Interviewer: The target is the polymer-forming cytoskeletal protein of Spirochaeta thermophila: MDILSVVGVPQPAHRIGPEARVTGTLRVKEPLVIEGRFEGRIEGGSVVAVASGAMVRADIVADAVVIAGRVEGDVEASSKVYLFSGCEMYGSIRTARISIADDAVFEGSCEMLRAPDEIDIFAYTVDQLRYSLKKVK

The starting design is a 91-residue minibinder: GIVIDLVEILAEVRRIVRRRRSRFPPNSTVRESFRFRFVFRSASGRLRATADVDVDAEARLDRDRRVVRYKRFRFRARIHVRYSRRRRRRQ

In silico complex, binder last:
């Protein structure tokens, strides 16, 4: 599972296999890998990974989202989004960090998550800012 | 590839704002809006991204024109990704 290594997860707790076709709202707190087809909404608690060959037409909310397959929809990842080589992403992304491979296709908008109101960026170090932004989930 | 990180953008915005050194009346509240554009290029040169950053800041100054203060930020960074003209990588 090379796509989970970038987020430090050794193996997924949940997997939607390559032959699966799922529709609906999926709520999971643990790491999820999608290898098949999904339509609807995904509300993750940690990592949602879309493997190469997967097709997801959904809004995705998670702490981190890793995309190596095809995603159509809006992605909100409180900490980070990875767009792997060969992926196709159509829609909007909101996140604190985005990594885009040279061969990734991204068609849409990306907004960085705003700092919470009243954070004084002049009073904090870079490390303190990172800690503060991670607590905004 | 390109990596864009909100914390690094906020740190760079801070450096730029500090260098712009505004002088304001003592015992005043100053509200300023800033627009920044950051350009990111991949090492390969195949990707370019711009981040357009809007910052609204409010500062209270004391008698010595030092910031005493409470800062309020509205922050939004919009990213536009541009690809270089297509060229086959495989030879």
């Amino acid at each position: 599972m090379d796509i989970l290594s970038v987020v430090g997860v050794p193996q997924p707790a949940h997997r939607i296999g390559p032959e699966a076709r799922v529709t609906g709202t999926l709520r999971v707190k643990e790491p999820l890998v999608i290898e098949g087809r999904f339509e609807g909404r995904i509300e993750g608690g940690s990592v949602v990974a879309v493997a190469s060959g997967a097709m997801v037409r959904a809004d995705i909310v998670a702490d981190a989202v890793v995309i190596a397959g095809r995603v159509e929809g809006d992605v909100e990842a409180s900490s980070k989004v990875y767009l792997f080589s060969g992926c196709e992403m159509y829609g909007s992304i909101r996140t604190a960090r985005i990594s885009i491979a040279d061969d990734a296709v991204f068609e849409g908008s990306c907004e960085m998550l705003r700092a919470p109101d009243e954070i004084d960026i002049f009073a904090y170090t870079v490390d303190q800012l990172r800690y503060s932004l991670k607590k905004v989930k | 590839g390109i990596v864009i990180d909100l914390v690094e953008i906020l740190a760079e915005v801070r450096r730029i704002v500090r260098r712009r050194r505004s002088r304001f009346p003592p015992n005043s509240t100053v509200r300023e809006s800033f627009r920044f554009r950051f350009v990111f290029r991949s090492a390969s040169g195949r990707l370019r991204a711009t981040a357009d950053v809007d910052v609204d800041a409010e500062a209270r100054l004391d008698r010595d024109r030092r910031v005493v203060r409470y800062k309020r930020f509205r922050f939004r960074a919009r990213i536009h990704v541009r690809y270089s003209r297509r060229r086959r990588r495989r030879q």

Where do they meet?

Designer: The binder's first strand pairs with the target around I98 and I100, and its fourth around C110 and M112. Its first helix lies against the target's I121–F122 loop and the helix bearing L129 and R130. All structures and binding effects here are computed, not measured. Each trial modifies the best design so far, the template.

Interviewer: How does R72M stack up against the starting template?

Designer: Ahead in predicted binding, so it is carried forward. On the fourth strand, arginine only grazes target E118, whereas methionine rests against target I121. Binder K71 picks up target E118, while binder R18 loses a hydrogen bond. A nonpolar side chain probably suits the neighboring isoleucine better.

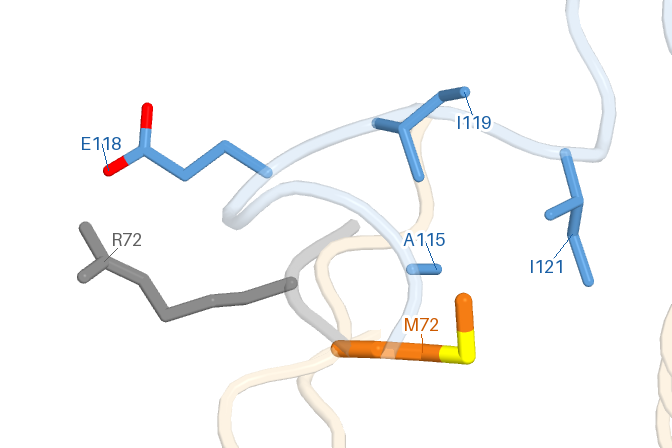
R72M near target A115, E118, I119 and I121, with the old side chain gray, the new one orange and target residues blue. Each close-up shows one of several predicted models, with close polar atoms joined by dashes; the description keeps to bonds found in a majority of the models.

Interviewer: Would a colleague be right that K71Q binds more poorly?

Designer: No, predicted binding is comparable, and the template stays. This fourth-strand residue trades target E118 for D117, and binder L10 gains target I121. The positive charge seems dispensable.

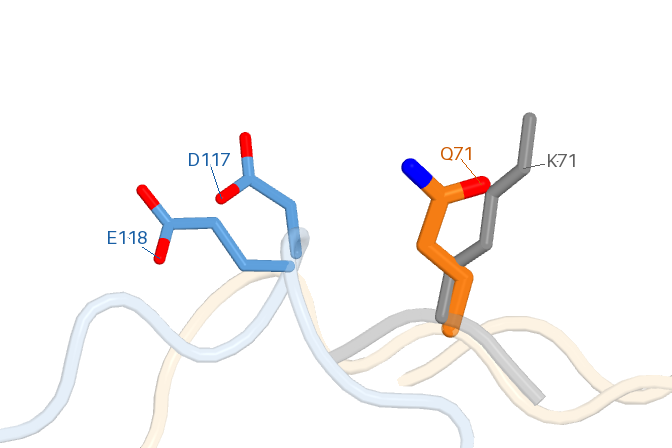
K71Q beside target D117 and E118.

Interviewer: Is V81D with Y83L harmful or helpful?

Designer: Very harmful, the predictions say. On the fourth strand, V81 touches target F106, and Y83 hydrogen-bonds to the backbone of target A104 and F106. Neither replacement holds a steady contact. Adding charge at a nonpolar spot and removing tyrosine's hydroxyl could both contribute.

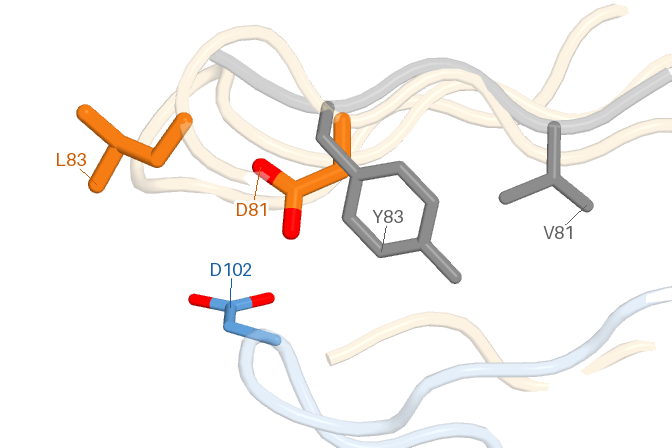
V81D and Y83L near target D102, with the old binder laid onto the new pose.

Interviewer: How does L6S compare with the template in affinity?

Designer: It is predicted to match closely, so leucine stays. At the start of the first helix, serine keeps target A96 and M112, loses L133, and adds a hydrogen bond to A96's backbone. That bond may compensate, as may binder L10 taking over target L133.

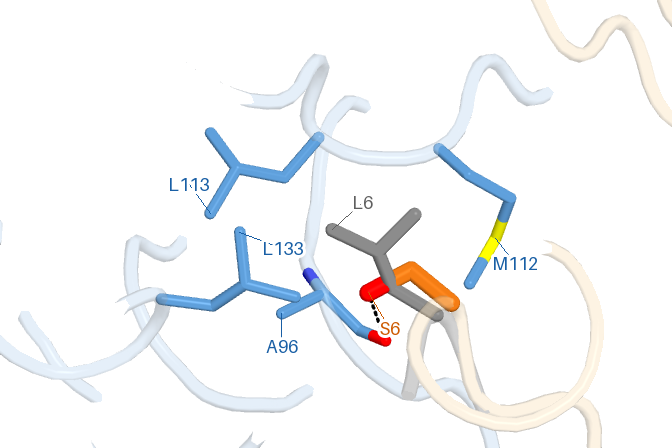
L6S among target A96, M112, L113 and L133.

Interviewer: Does R14M with I79V improve, impair or maintain binding?

Designer: It is expected to impair it. In the first helix, R14 hydrogen-bonds to the backbone of target I121 and Y124. Methionine touches target I121 and L129 but cannot donate those bonds. On the fourth strand, V79 keeps isoleucine's contacts, so I suspect R14M, though it is not isolated.

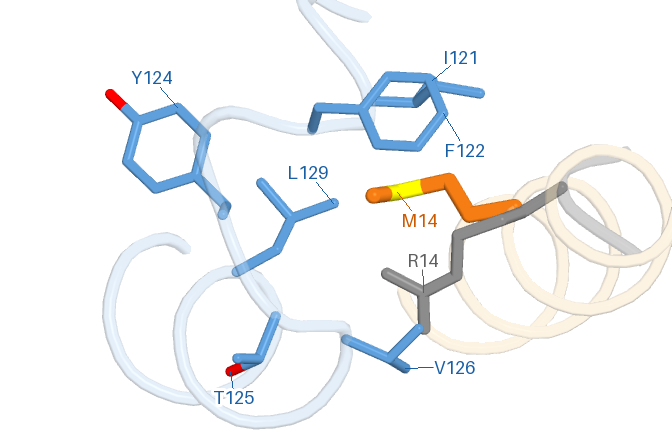
R14M near target I121, F122, Y124 and L129.

Interviewer: Where does I2Q with E8D stand against the template?

Designer: Far behind in modelled binding. On the first strand, Q2 keeps the backbone bond to target I100. In the helix, D8 loses the salt bridge to target R130, perhaps because aspartate is shorter. Binder V3, I4 and S42 also lose contacts, and either substitution could be responsible.

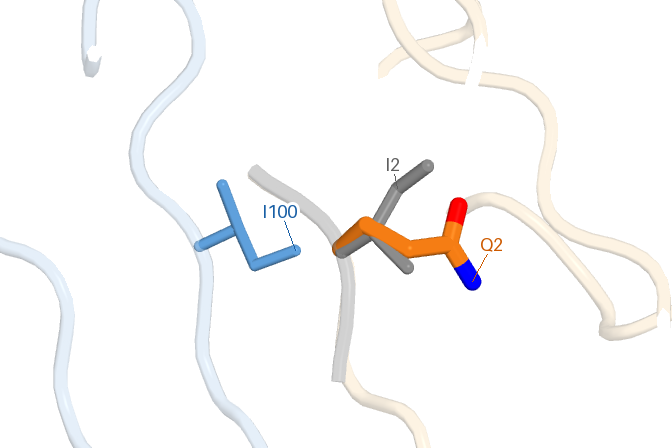
I2Q beside target I100.

Interviewer: Suppose a colleague says L47K with Y83F weakens binding. Do you agree?

Designer: Yes, the predicted loss is large. In the template, third-strand L47 lies against target I100, and Y83 bonds to the target's backbone. The variant has no reliable placement, so I can only infer trouble from lysine's charge or the missing hydroxyl.

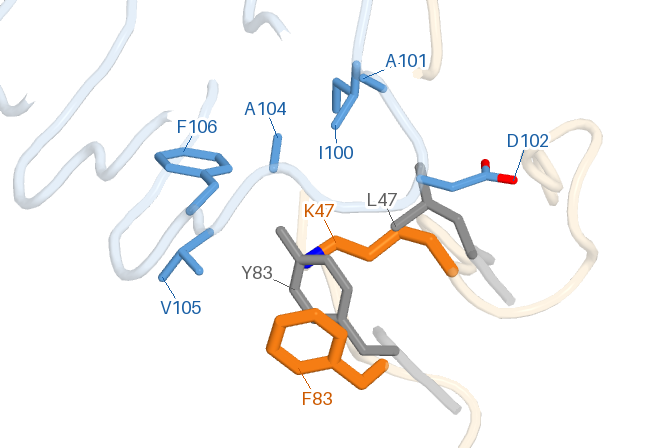
L47K and Y83F laid onto the earlier design's pose, near target I100, D102, A104 and F106.

Interviewer: Does I4D with L6M help or hurt?

Designer: It hurts greatly, by prediction. First-strand I4 normally nestles against target I98 and M112, and binder L6 shares M112. How this variant docks is uncertain. A charge in that nonpolar patch seems more disruptive than exchanging leucine for methionine, but the trial cannot separate them.

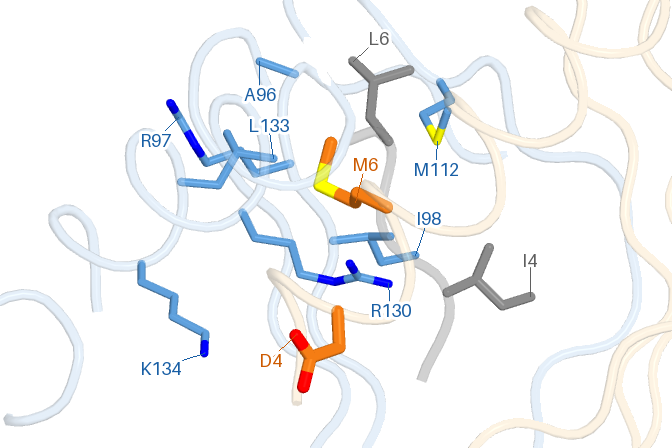
I4D and L6M near target A96, I98, M112 and L133.

Interviewer: How does affinity compare for R14L with A77E?

Designer: It is predicted to fall short. L14 touches target I119, I121 and L129 but lacks arginine's hydrogen bonds, although binder R18 supplies similar ones. On the fourth strand, E77 still touches target M112 but loses the backbone pairing with it. Either loss may matter.

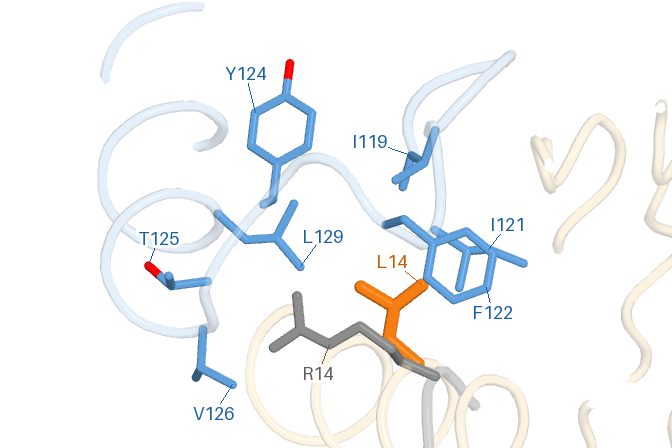
R14L near target I119, I121, Y124 and L129.

Interviewer: What is your estimate for R46Y with M72L?

Designer: Binding is likely impaired, as modelled. Binder loop residue 46 still touches target D102 but loses its salt bridge to D103. L72 keeps target I121 and adds a backbone bond to I119. The lost charge pairing may outweigh that gain, or leucine may fit less well.

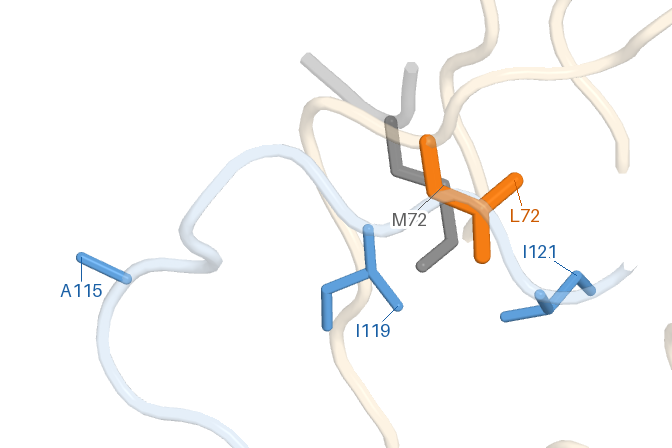
M72L beside target A115, I119 and I121.

Interviewer: How does V13I stack up?

Designer: Behind the template in predicted binding. This first-helix valine only brushes target I121, and isoleucine makes no lasting contact. The contacts do not explain the drop.

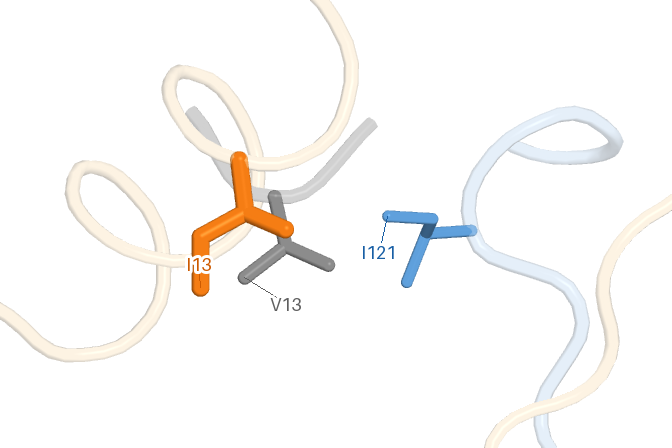
V13I near target I121.

Interviewer: Is it true that I4Q with R46H binds more poorly?

Designer: Yes, far more poorly in prediction, with no dependable bound arrangement. Glutamine puts a polar group where I4 meets target I98 and M112, and mostly neutral histidine is a poor substitute in the salt bridge to target D103. Both are plausible causes.

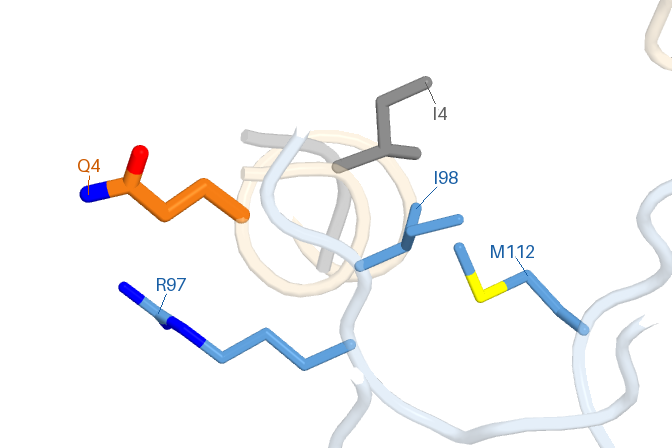
I4Q laid onto the earlier design's pose, near target R97, I98 and M112.

Interviewer: Is L6W harmful or helpful?

Designer: Strongly harmful to computed binding. Tryptophan reaches target T95, C110 and E111, but gives up L133 and the backbone pairing with A96. Binder I4 also loses target M112. The bulky ring probably disturbs the neighboring strand despite its new contacts.

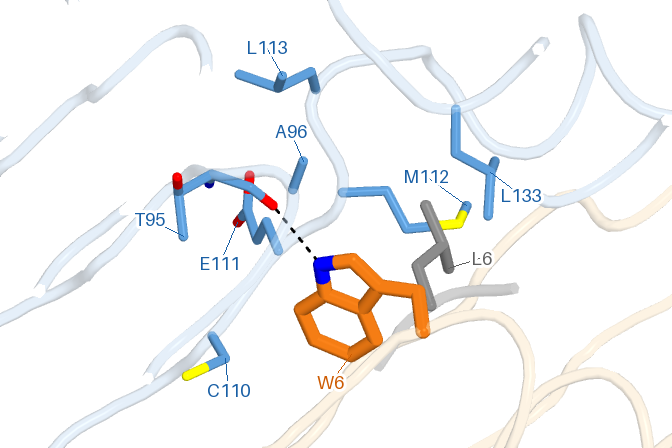
L6W among target T95, A96, C110, E111, M112 and L133.

Interviewer: How does I4V with Y83H compare in affinity?

Designer: It falls short of the template in prediction. V4 keeps isoleucine's partners with a smaller side chain. H83 bonds to the backbone of target D102 instead of A104 and F106. Looser packing or histidine's shorter reach could account for it.

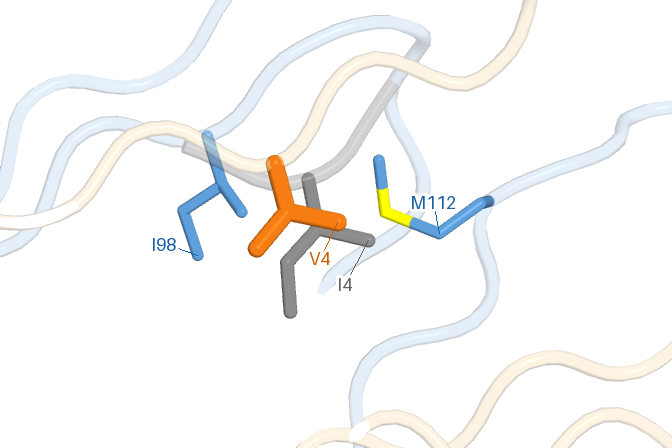
I4V beside target I98 and M112.

Interviewer: Would L6I with Y70I improve, impair or maintain binding?

Designer: The expectation is that it impairs binding. I6 loses target L133. On the fourth strand, I70 keeps target F122 and shifts its backbone bond from D120 to I121, but no longer packs against I121. Since L6S tolerates losing L133, that loss alone is a doubtful explanation.

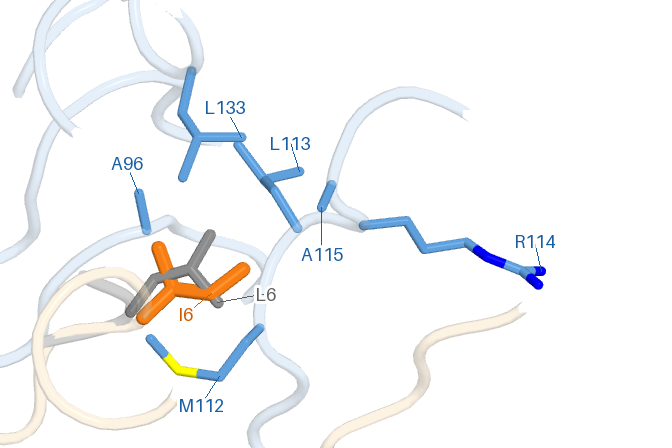
L6I near target A96, M112 and L133.

Interviewer: Where does Y70F with F73H stand?

Designer: Ahead in predicted binding, and both enter the template. F70 keeps tyrosine's contacts with target D120, I121 and F122, and adds a backbone bond to I121. Along the same strand, F73 has no steady contact in the template, while H73 skims target D117 and E118. Binder F75 gains target A115. The strand may sit better, through either substitution or both.

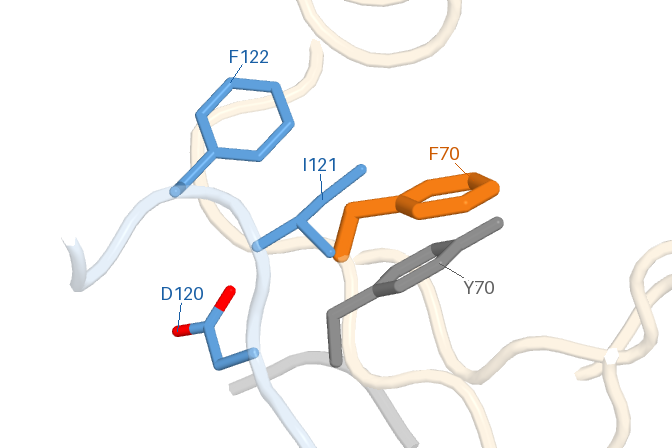
Y70F beside target D120, I121 and F122.

Interviewer: On this template, would a colleague be right that I4V with Y83H weakens binding?

Designer: Yes, according to the prediction. V4 again keeps target I98 and M112. H83 bonds to target A104 but misses F106, and binder R46 loses target D102. The smaller side chains seem to serve less well, though their shares are unknown.

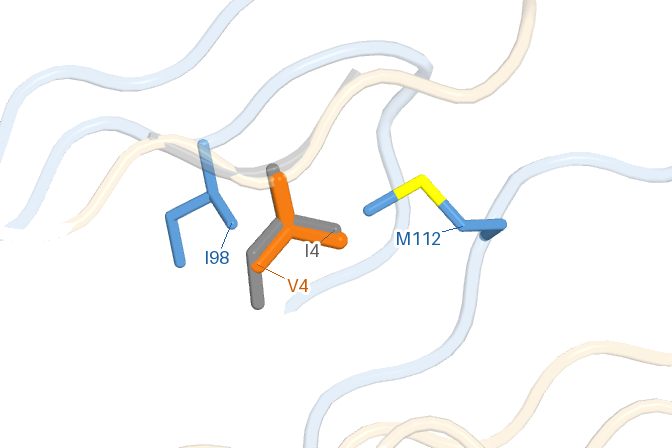
I4V next to target I98 and M112.

Interviewer: Does M72R with Y83H help or hurt?

Designer: It hurts predicted binding greatly. In this template, M72 pairs with the backbone of target E118 and I119 and rests against I119 and I121. Arginine merely grazes E118, and binder F70 loses its backbone bonds too. H83 again misses target F106. The first trial supports a cost for restoring arginine, though Y83H may add to it.

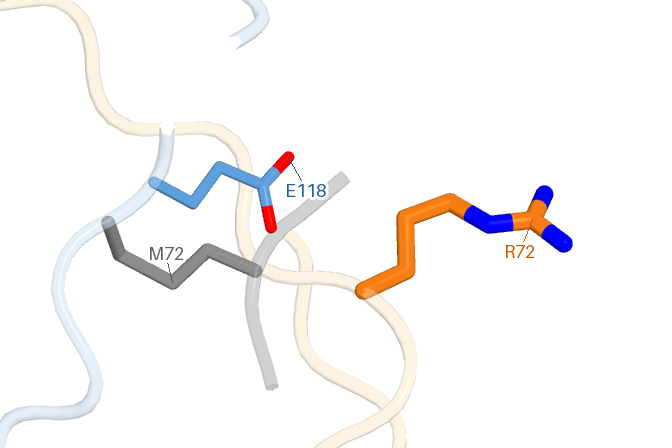
M72R near target E118, with the old binder laid onto the new pose.

Interviewer: Which design comes out best overall?

Designer: The one carrying R72M, Y70F and F73H, which is predicted to bind far better than the start, with a confidently modelled interface. Its sequence is: GIVIDLVEILAEVRRIVRRRRSRFPPNSTVRESFRFRFVFRSASGRLRATADVDVDAEARLDRDRRVVRFKMHRFRARIHVRYSRRRRRRQ

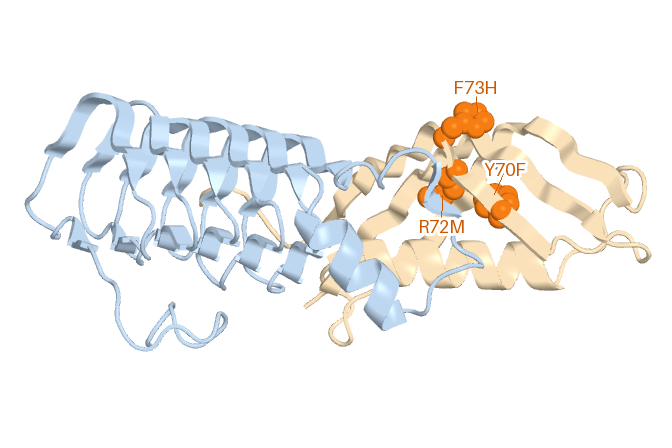
The whole final complex, with the target pale blue, the binder pale orange and side chains that differ from the start as orange spheres.

Interviewer: What does this target want from a binder?

Designer: The predictions favor backbone pairing supported by nonpolar side chains: binder I4 against target I98 and M112, binder A77 and I79 along target M112 and C110, and binder L47 and V81 by target I100 and F106. Around target I121 and F122, they favor methionine at binder position 72, and phenylalanine at 70 together with histidine at 73.

They also favor polar side chains with enough reach: binder R14 and Y83 for the target's backbone, and binder E8 and R46 for salt bridges to target R130 and D103. Much of this rests on paired substitutions, so individual roles remain inferences. Binder position 71 tolerates glutamine, and position 6 tolerates serine. The predictions argue against a bulky ring at 6, isoleucine at 13, arginine at 72, and charged or polar replacements at 4, 47, 77 and 81.